Substitutions in a nanobody against a Fido domain-containing protein

The target was a Fido domain-containing protein from the Patescibacteria group.

Target sequence: MTSAKKTFQPVTLSGVCLIYELLHKNGFVSFPLTGGGKQKVDALVANINGSYFGVTPYETAELRAVAYLYFLIKDHPFTDGNKRTASLVFEVVCEMNSLKPNYQDFTLDALAVFIEKTREPDHQDVIRKLAKELFLKHEPERF

Starting nanobody, numbered sequentially along the chain rather than by an antibody scheme: EVQLVESGGGLVQAGGSLRLSCVASGIAVSKSFLAWYRQPPGNERDWVATIWDILILYADSVKGRFTVSRDNAKNTLYLQMNSLEPEDTATYYCWDLWIKIWGQGTLVTVSS

Computed backbone of the complex, before any changes:
Amino acid sequence: MTSAKKTFQPVTLSGVCLIYELLHKNGFVSFPLTGGGKQKVDALVANINGSYFGVTPYETAELRAVAYLYFLIKDHPFTDGNKRTASLVFEVVCEMNSLKPNYQDFTLDALAVFIEKTREPDHQDVIRKLAKELFLKHEPERF
Amino acid sequence: EVQLVESGGGLVQAGGSLRLSCVASGIAVSKSFLAWYRQPPGNERDWVATIWDILILYADSVKGRFTVSRDNAKNTLYLQMNSLEPEDTATYYCWDLWIKIWGQGTLVTVSS
Repeated sequence: MTSAKKTFQPVTLSGVCLIYELLHKNGFVSFPLTGGGKQKVDALVANINGSYFGVTPYETAELRAVAYLYFLIKDHPFTDGNKRTASLVFEVVCEMNSLKPNYQDFTLDALAVFIEKTREPDHQDVIRKLAKELFLKHEPERF
Repeated sequence: EVQLVESGGGLVQAGGSLRLSCVASGIAVSKSFLAWYRQPPGNERDWVATIWDILILYADSVKGRFTVSRDNAKNTLYLQMNSLEPEDTATYYCWDLWIKIWGQGTLVTVSS
């Protein structure tokens, strides 16, 4: 293979749904996945990954990873366990794309609660600010 | 104490096959959220595969060539690597996502 840049590796609809179902099987969430929940996950995964409409707001791996966390909480696809599922999906997406979120200022649990409670209507603005906080290098010359 | 110990690395020719093992202690692989990573010489660690129960995910670069599996009786995670290429040369690590621990690594060298 030539020196091509890495391509973002998404967690697919099937991957998100399976993570939720395994959380349910292992007693971490109380309710099974619903058809409506699956439809909401399908829509958010398609939107995040820039299907055929050139969705530019999530053009970096960092933005896409935060978008998974954000929309799995905000769109509330599951009856219960949306924060827990979103947090685990976020960590898996970061793992798959070699992203190292910086939790120096807040924990992932605290971030998930903040996302749930925020009333800011500009989702892209929130996602950009969170990605900046989670992945911004503090010492510019090191990177 | 939780430990992950990789083994099975070695020298193999391109097109060959190799199976890596990750023996766990202090945790059960059947209930763990585990991954294989690799670090090519002079490069950062790259994700290879993840397994949790029936959830199995592969990096695009290894899909169709690599397979993860477990032996619960031996508390061991495996990585079967087929159709090896020189670009697969790396130290391979086992990782537990929930506990955040690494194994020591096992070196795989693929010669052309």

The structures and binding outcomes described here are all predictions, with no affinity measurements to back them.

The first variant changed L to F at position 55, in CDR2, and predicted binding was greatly reduced. In the parent, the binder's L55 lay against the target's helical residues L18 and I19, whereas with F55 the model could not place the nanobody reliably. Both side chains are hydrophobic, so the trouble was probably shape, with a rigid ring fitting poorly where a branched aliphatic group had sat. The starting design remained the parent.

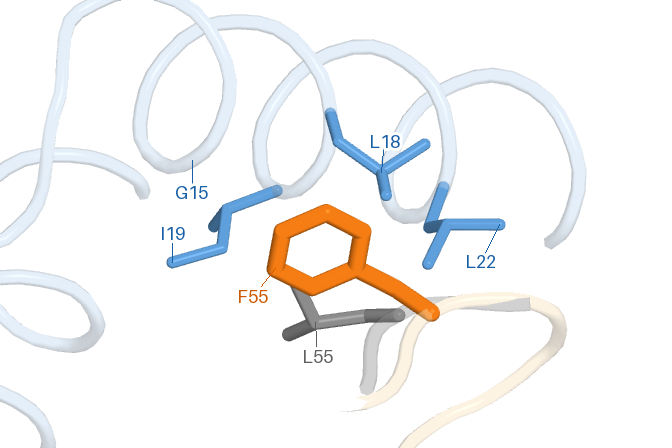
L to F at binder position 55 near target L18 and I19, with the old side chain gray, the new one orange and target residues blue, as in every close-up. In every panel, a dashed line is a polar contact in that particular model; some don't hold up in repeat predictions, and the text doesn't count them.

Changing K to N at position 100, in CDR3, was predicted to be highly damaging. The binder's K100 had formed a salt bridge with the target's E91, and without it no convincing complex emerged. Asparagine is polar but short and neutral, so it presumably offered neither the reach nor the charge needed there. The lysine stayed.

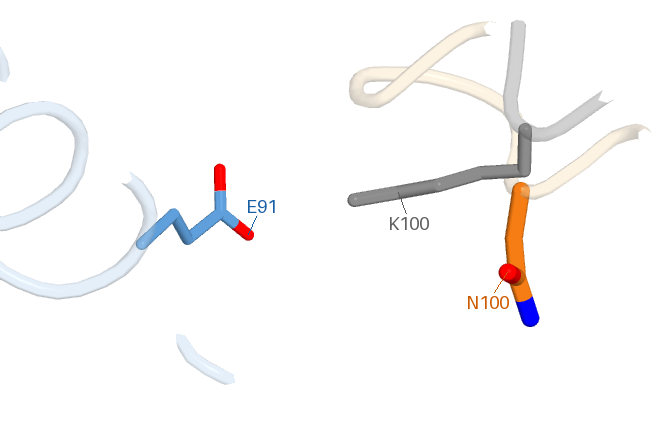
K to N at binder position 100, beside target E91.

With L to M at position 55, the modelled interface deteriorated. Methionine kept the contact with the target's L18 but let go of I19. Elsewhere the binder's E44 and W98 picked up packing against the target's K100 and F28, respectively, while its W95 lost a hydrogen bond to the target's E95. The flexible chain seems to have been less disruptive than the ring, but a poorer fit than leucine, which was retained.

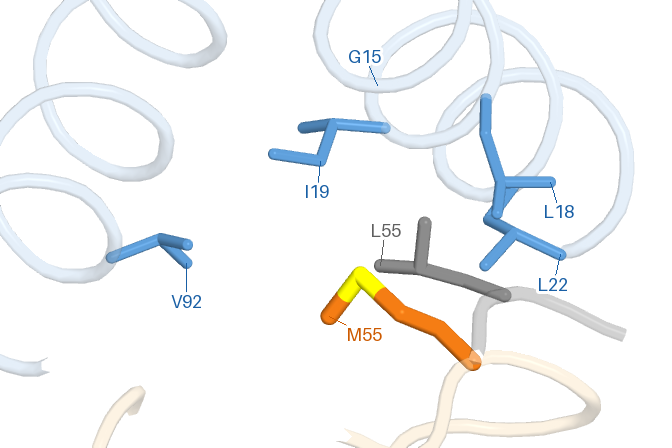
L to M at binder position 55, with target L18, I19 and L22.

The substitution of D to L at position 53, in CDR2, was expected to hurt a great deal. The binder's D53 had rested on the target's L22 and formed a salt bridge with K25, and the leucine variant had no dependable binding orientation. Although leucine might seem a natural partner for L22, it cannot pair with a lysine's charge, which probably mattered more. The parent was unchanged.

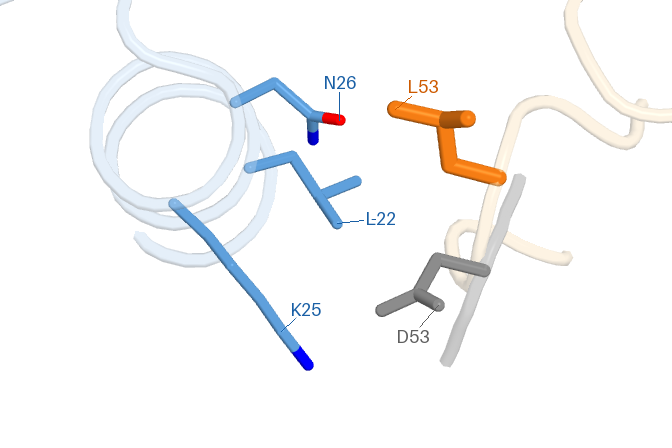
D to L at binder position 53, near target L22, K25 and N26.

Predicted binding also fell sharply for D to I at position 53. Again the model settled on no arrangement to replace the one in which aspartate met the target's L22 and K25. The same result from a differently branched hydrophobic residue pointed to the missing carboxylate as the likely cause, and D53 was kept.

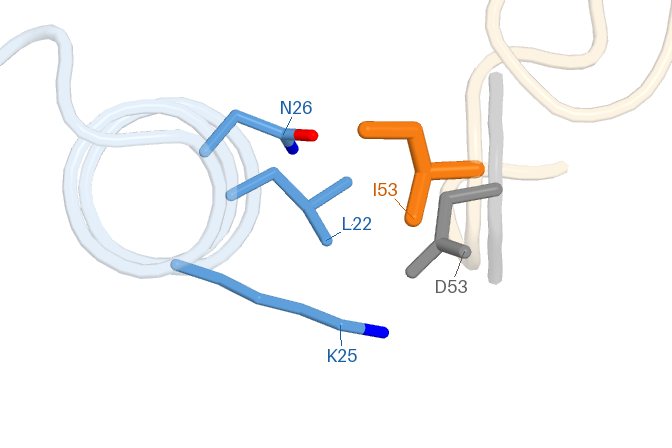
D to I at binder position 53, near target L22, K25 and N26.

Next came T to I at position 50, in CDR2, which was predicted to be damaging. Threonine had only grazed the target's E95, and isoleucine brushed V92, E95 and M96 without packing firmly. The binder's D46 and W47 gained hydrogen bonds to the target's S98 and M96 backbone, respectively. However, its W47 stopped packing on the target's E95, its W95 lost the hydrogen bond to that glutamate, and its K100 lost the salt bridge with E91. The larger, nonpolar side chain may have disturbed how the binder met these acidic residues, and it was not adopted.

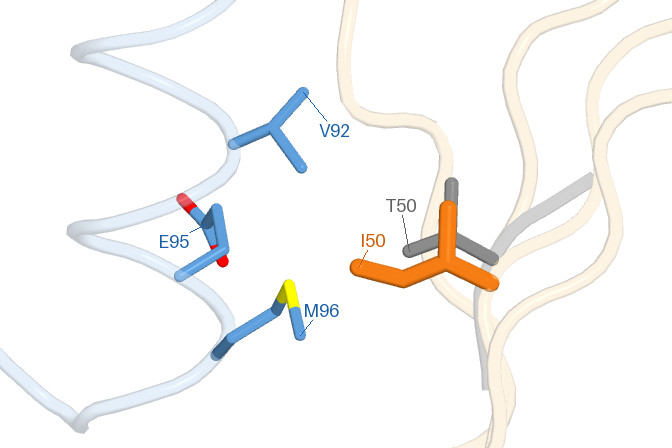
T to I at binder position 50, with target V92, E95 and M96.

When L was changed to Y at position 97, in CDR3, the modelled interface deteriorated markedly. Leucine had been in only glancing contact with the target's L88, E91 and E95, while tyrosine packed against E95 and hydrogen bonded to it. The binder's W98 also reached the target's F28 and L88, and its R45 gained a backbone hydrogen bond to the target's K100. Against that, the binder's F33 lost V92, its L55 lost I19, and its W95 lost the bond to E95. Accommodating the ring apparently cost established contacts elsewhere, so the parent stood.

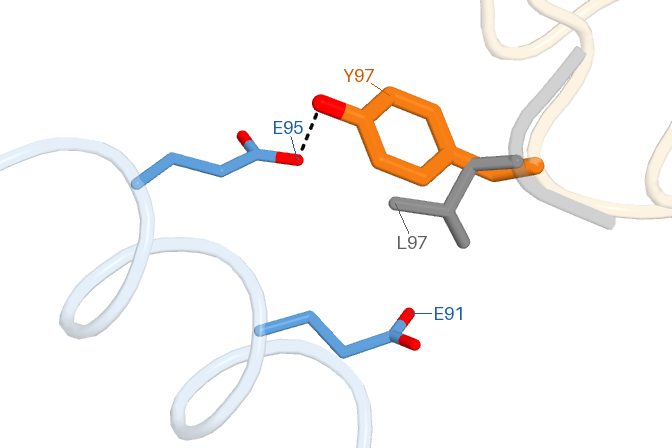
L to Y at binder position 97, next to target E91 and E95.

A variant with W to E at position 95, in CDR3, had far weaker predicted binding. The tryptophan had donated a hydrogen bond to the target's E95, and its replacement left no credible model of the complex. Glutamate removed both the donor and a large ring, and probably brought a negative charge close to another. The substitution was discarded.

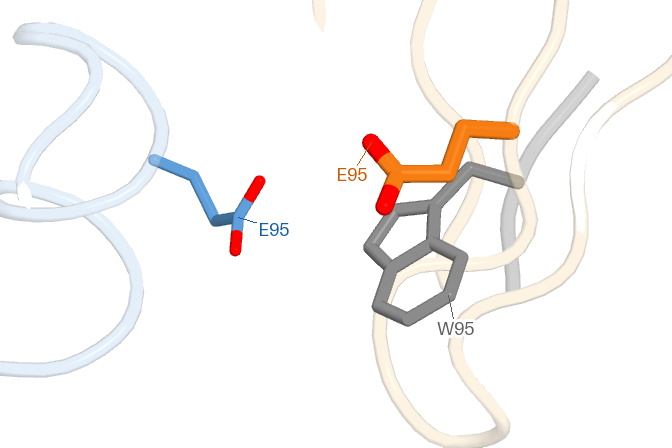
W to E at binder position 95, near target E95.

Shortening L to V at position 57, in CDR2, was expected to hurt badly. The binder's L57 had made only slight contact with the target's V92 and M96, yet the valine variant could not be docked with any confidence. Such light contacts do not explain so large an effect. Leucine was kept.

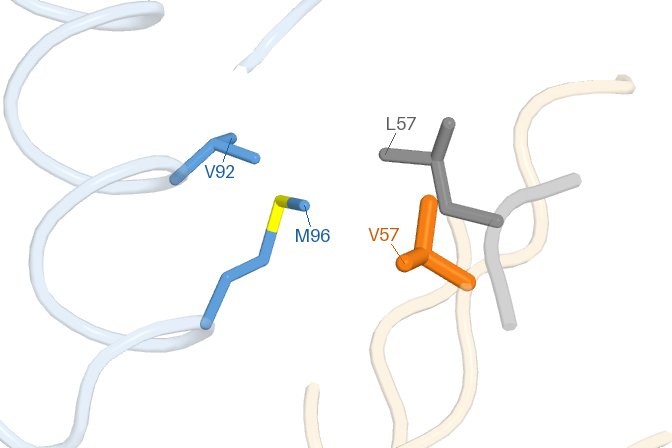
L to V at binder position 57, with target V92 and M96.

With W to F at position 52, in CDR2, predicted binding was improved. Tryptophan had spread across the target's I19, L22, L23 and L88, whereas phenylalanine packed on just L22 and L23. The gains lay in the framework: the binder's R45 made a backbone hydrogen bond and its D46 a salt bridge with the target's K100, a loop residue. A hydrogen bond to the target's E95 now came from the binder's W47 instead of W95. The smaller ring may have let the nanobody settle differently while still covering the leucines. This variant became the parent.

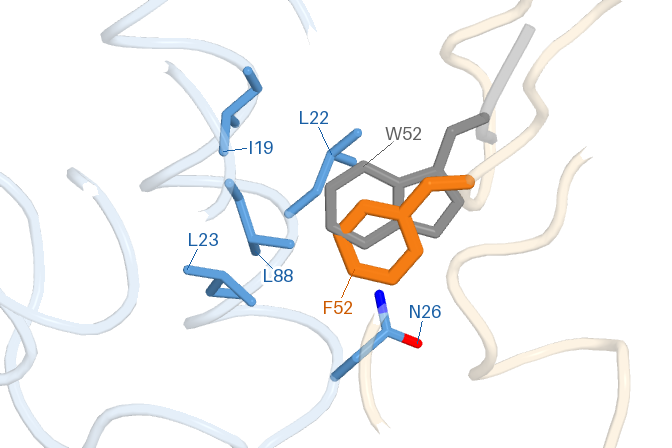
W to F at binder position 52, among target I19, L22, L23 and L88.

On this background, K to V at position 100 was predicted to be severely damaging. The binder gave up its salt bridge with the target's E91, and the model found no trustworthy placement. Since a polar and a nonpolar replacement had both fared this way, the long, positively charged side chain appeared to be what counted. The parent kept its lysine.

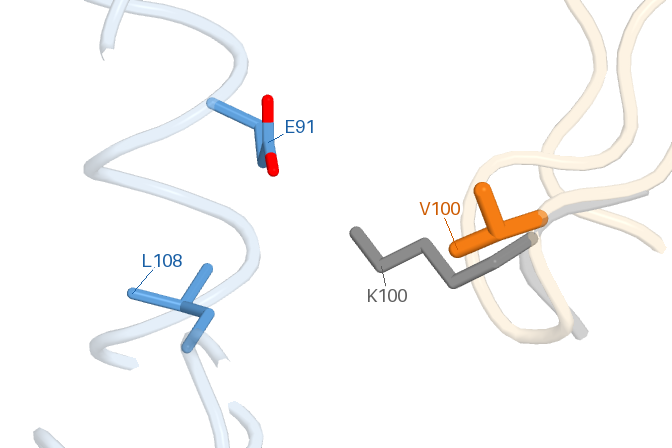
K to V at binder position 100, with target E91 and L108.

The substitution of L to R at position 97 was predicted to be advantageous. Where leucine had scarcely reached the target's E91 and E95, arginine formed salt bridges with them and packed against L88 and E91. The neighbouring binder residue W98 gained contact with the target's F28. Arginine plausibly suited this site because its flexible stem could lie along the helix while its charged tip met the glutamates, a combination that tyrosine could not offer. R97 was carried forward with F52.

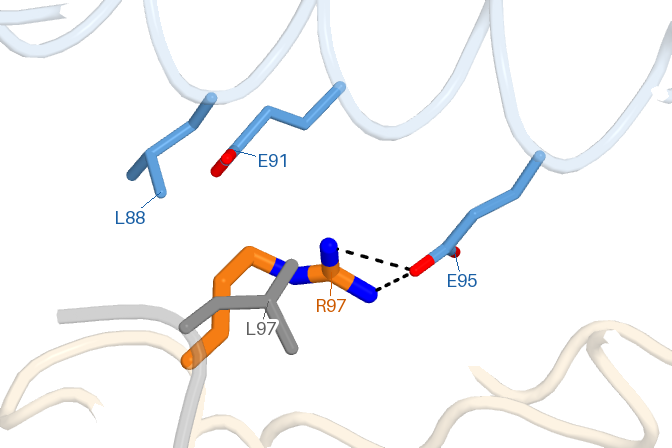
L to R at binder position 97, facing target L88, E91 and E95.

Changing I to T at position 99, in CDR3, was expected to help. Neither side chain made any persistent contact with the target, so the contacts do not account for the gain. An indirect effect on the loop that carries the binder's R97, W98 and K100 is possible, but only a guess. T99 joined the parent.

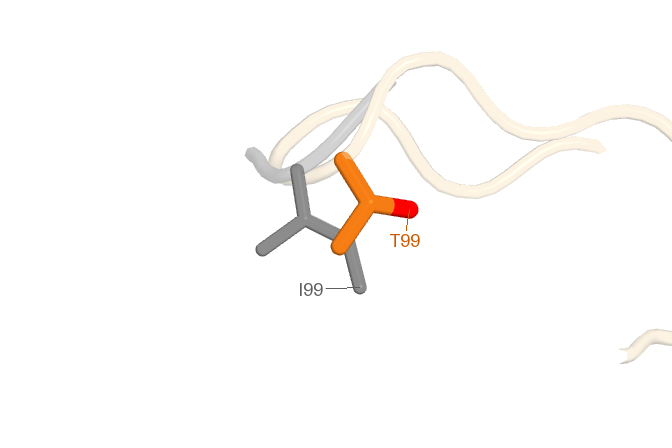
I to T at binder position 99, with no target residue near enough to be drawn.

For D to R at position 53, predicted binding dropped steeply. In this parent the aspartate packed on the target's L22 and K25, formed a salt bridge with K25 and hydrogen bonded to N26. With arginine there was no well-defined complex. Reversing the charge probably turned attraction to K25 into repulsion, consistent with the need for an acid suggested by the leucine and isoleucine variants. D53 remained.

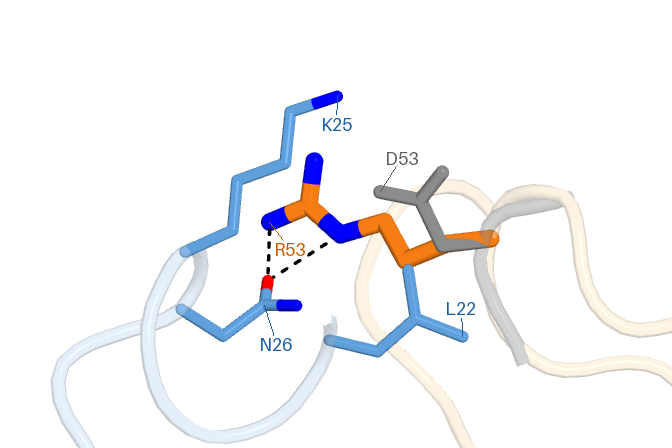
D to R at binder position 53, near target L22, K25 and N26.

A change of L to D at position 57 was predicted to do substantial harm. The leucine again only skimmed the target's V92 and M96, and the aspartate variant gave no reliable orientation. A charge would be unwelcome beside those hydrophobic residues, but that cannot explain the valine result. Leucine's particular size and shape may matter, perhaps in supporting the binder's own structure, and it stayed.

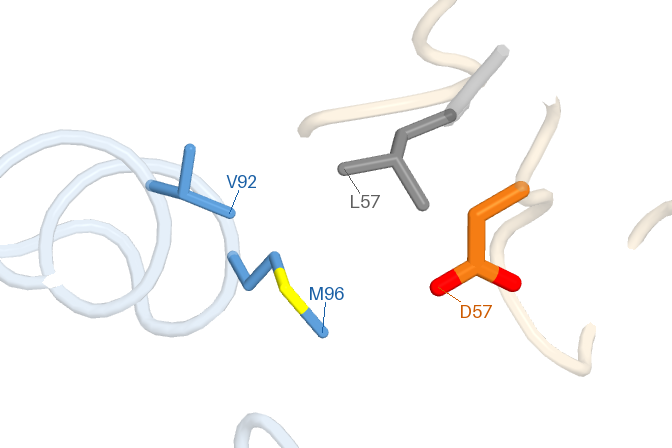
L to D at binder position 57, with target V92 and M96.

Reverting R to L at position 97 made the modelled interface much worse. Leucine still packed on the target's L88 and E91, but the salt bridges with E91 and E95 were gone. The binder's Y37 also lost its hydrogen bond to the target's E95, and its W47 lost contact with M96. New packing of the binder's F52 on L88 and L57 on V92 did not compensate. This supported the inference that arginine's charge was its main contribution, and R97 was retained.

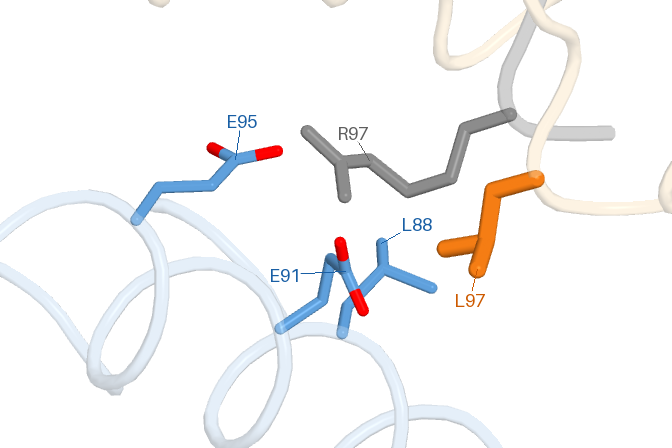
R to L at binder position 97, facing target L88, E91 and E95.

Predicted binding was strongly reduced by F to D at position 52. Aspartate stayed against the target's L22 and made a salt bridge with K25, but lost L23. The binder's F33 gained contact with L22 and its D60 with the target's Q9, while its D53 came off L22 and its W47 and T50 lost hydrogen bonds to the target's E95. A new ion pair evidently could not replace the cover that either aromatic residue had given this hydrophobic patch. The parent kept F52.

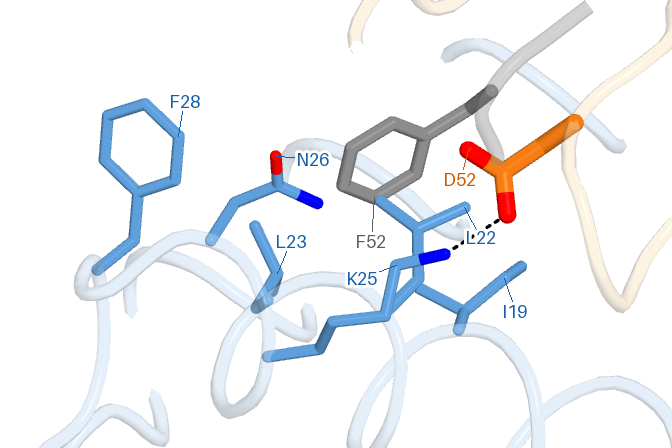
F to D at binder position 52, near target L22, L23 and K25.

The substitution of F to E at position 33, in CDR1, was expected to be very harmful. Phenylalanine had packed on the target's L88 and V92, whereas glutamate sat near the like-charged E91, and the nanobody shifted. The binder's F52 gained contacts with the target's N26 and L88, and its L57 with V92. Its Y37 lost the hydrogen bond to E95, and its E44 and R45 lost their bonds to the target's K100. Lost hydrophobic packing and charge repulsion probably both contributed, and F33 was kept.

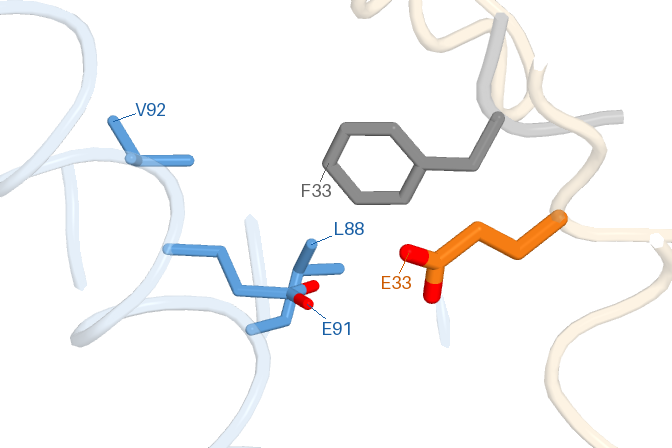
F to E at binder position 33, with target L88, E91 and V92.

The best design overall combined W to F at position 52, L to R at position 97 and I to T at position 99. Its interface was modelled with confidence, and its predicted binding was far better than that of the start.

Final sequence: EVQLVESGGGLVQAGGSLRLSCVASGIAVSKSFLAWYRQPPGNERDWVATIFDILILYADSVKGRFTVSRDNAKNTLYLQMNSLEPEDTATYYCWDRWTKIWGQGTLVTVSS

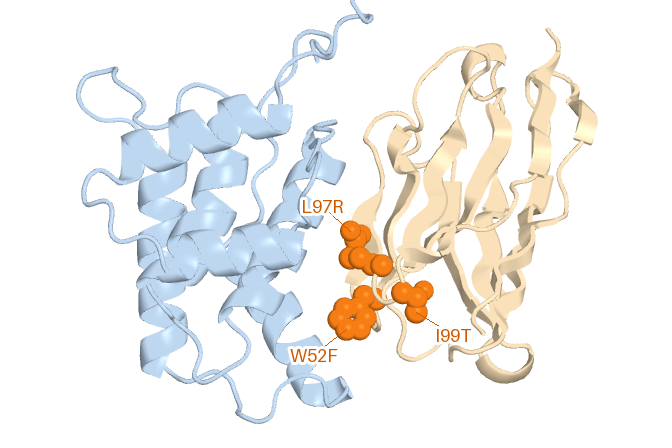
The whole final complex, with the target pale blue, the binder pale orange and the side chains that differ from the start shown as orange spheres.

For this target, the predictions favored well-fitted hydrophobic side chains on the helices, with complementary charges alongside. The binder's F52, I54 and L55 covered the target's L18, I19, L22 and L23, its F33 covered L88 and V92, and its W98 reached L23, F28 and L88. Phenylalanine was preferred to tryptophan at position 52, and leucine to the alternatives tried at 55 and 57. The target's K25 called for an acid at binder position 53, and its E91 and E95 for long basic side chains at 97 and 100. The binder's Y37, W47 and T50 hydrogen bonded to the target's E95, while framework residues 44 to 46 engaged the target's K100. Threonine was favored over isoleucine at position 99, for reasons that remained unclear.

The predictions argued against acids at binder positions 33, 52, 57 and 95, against removing the charges at 53, 97 and 100, and against isoleucine at 50 or the rings tried at 55 and 97. They also suggested judging a substitution by the whole interface, since a new local bond often came with losses elsewhere.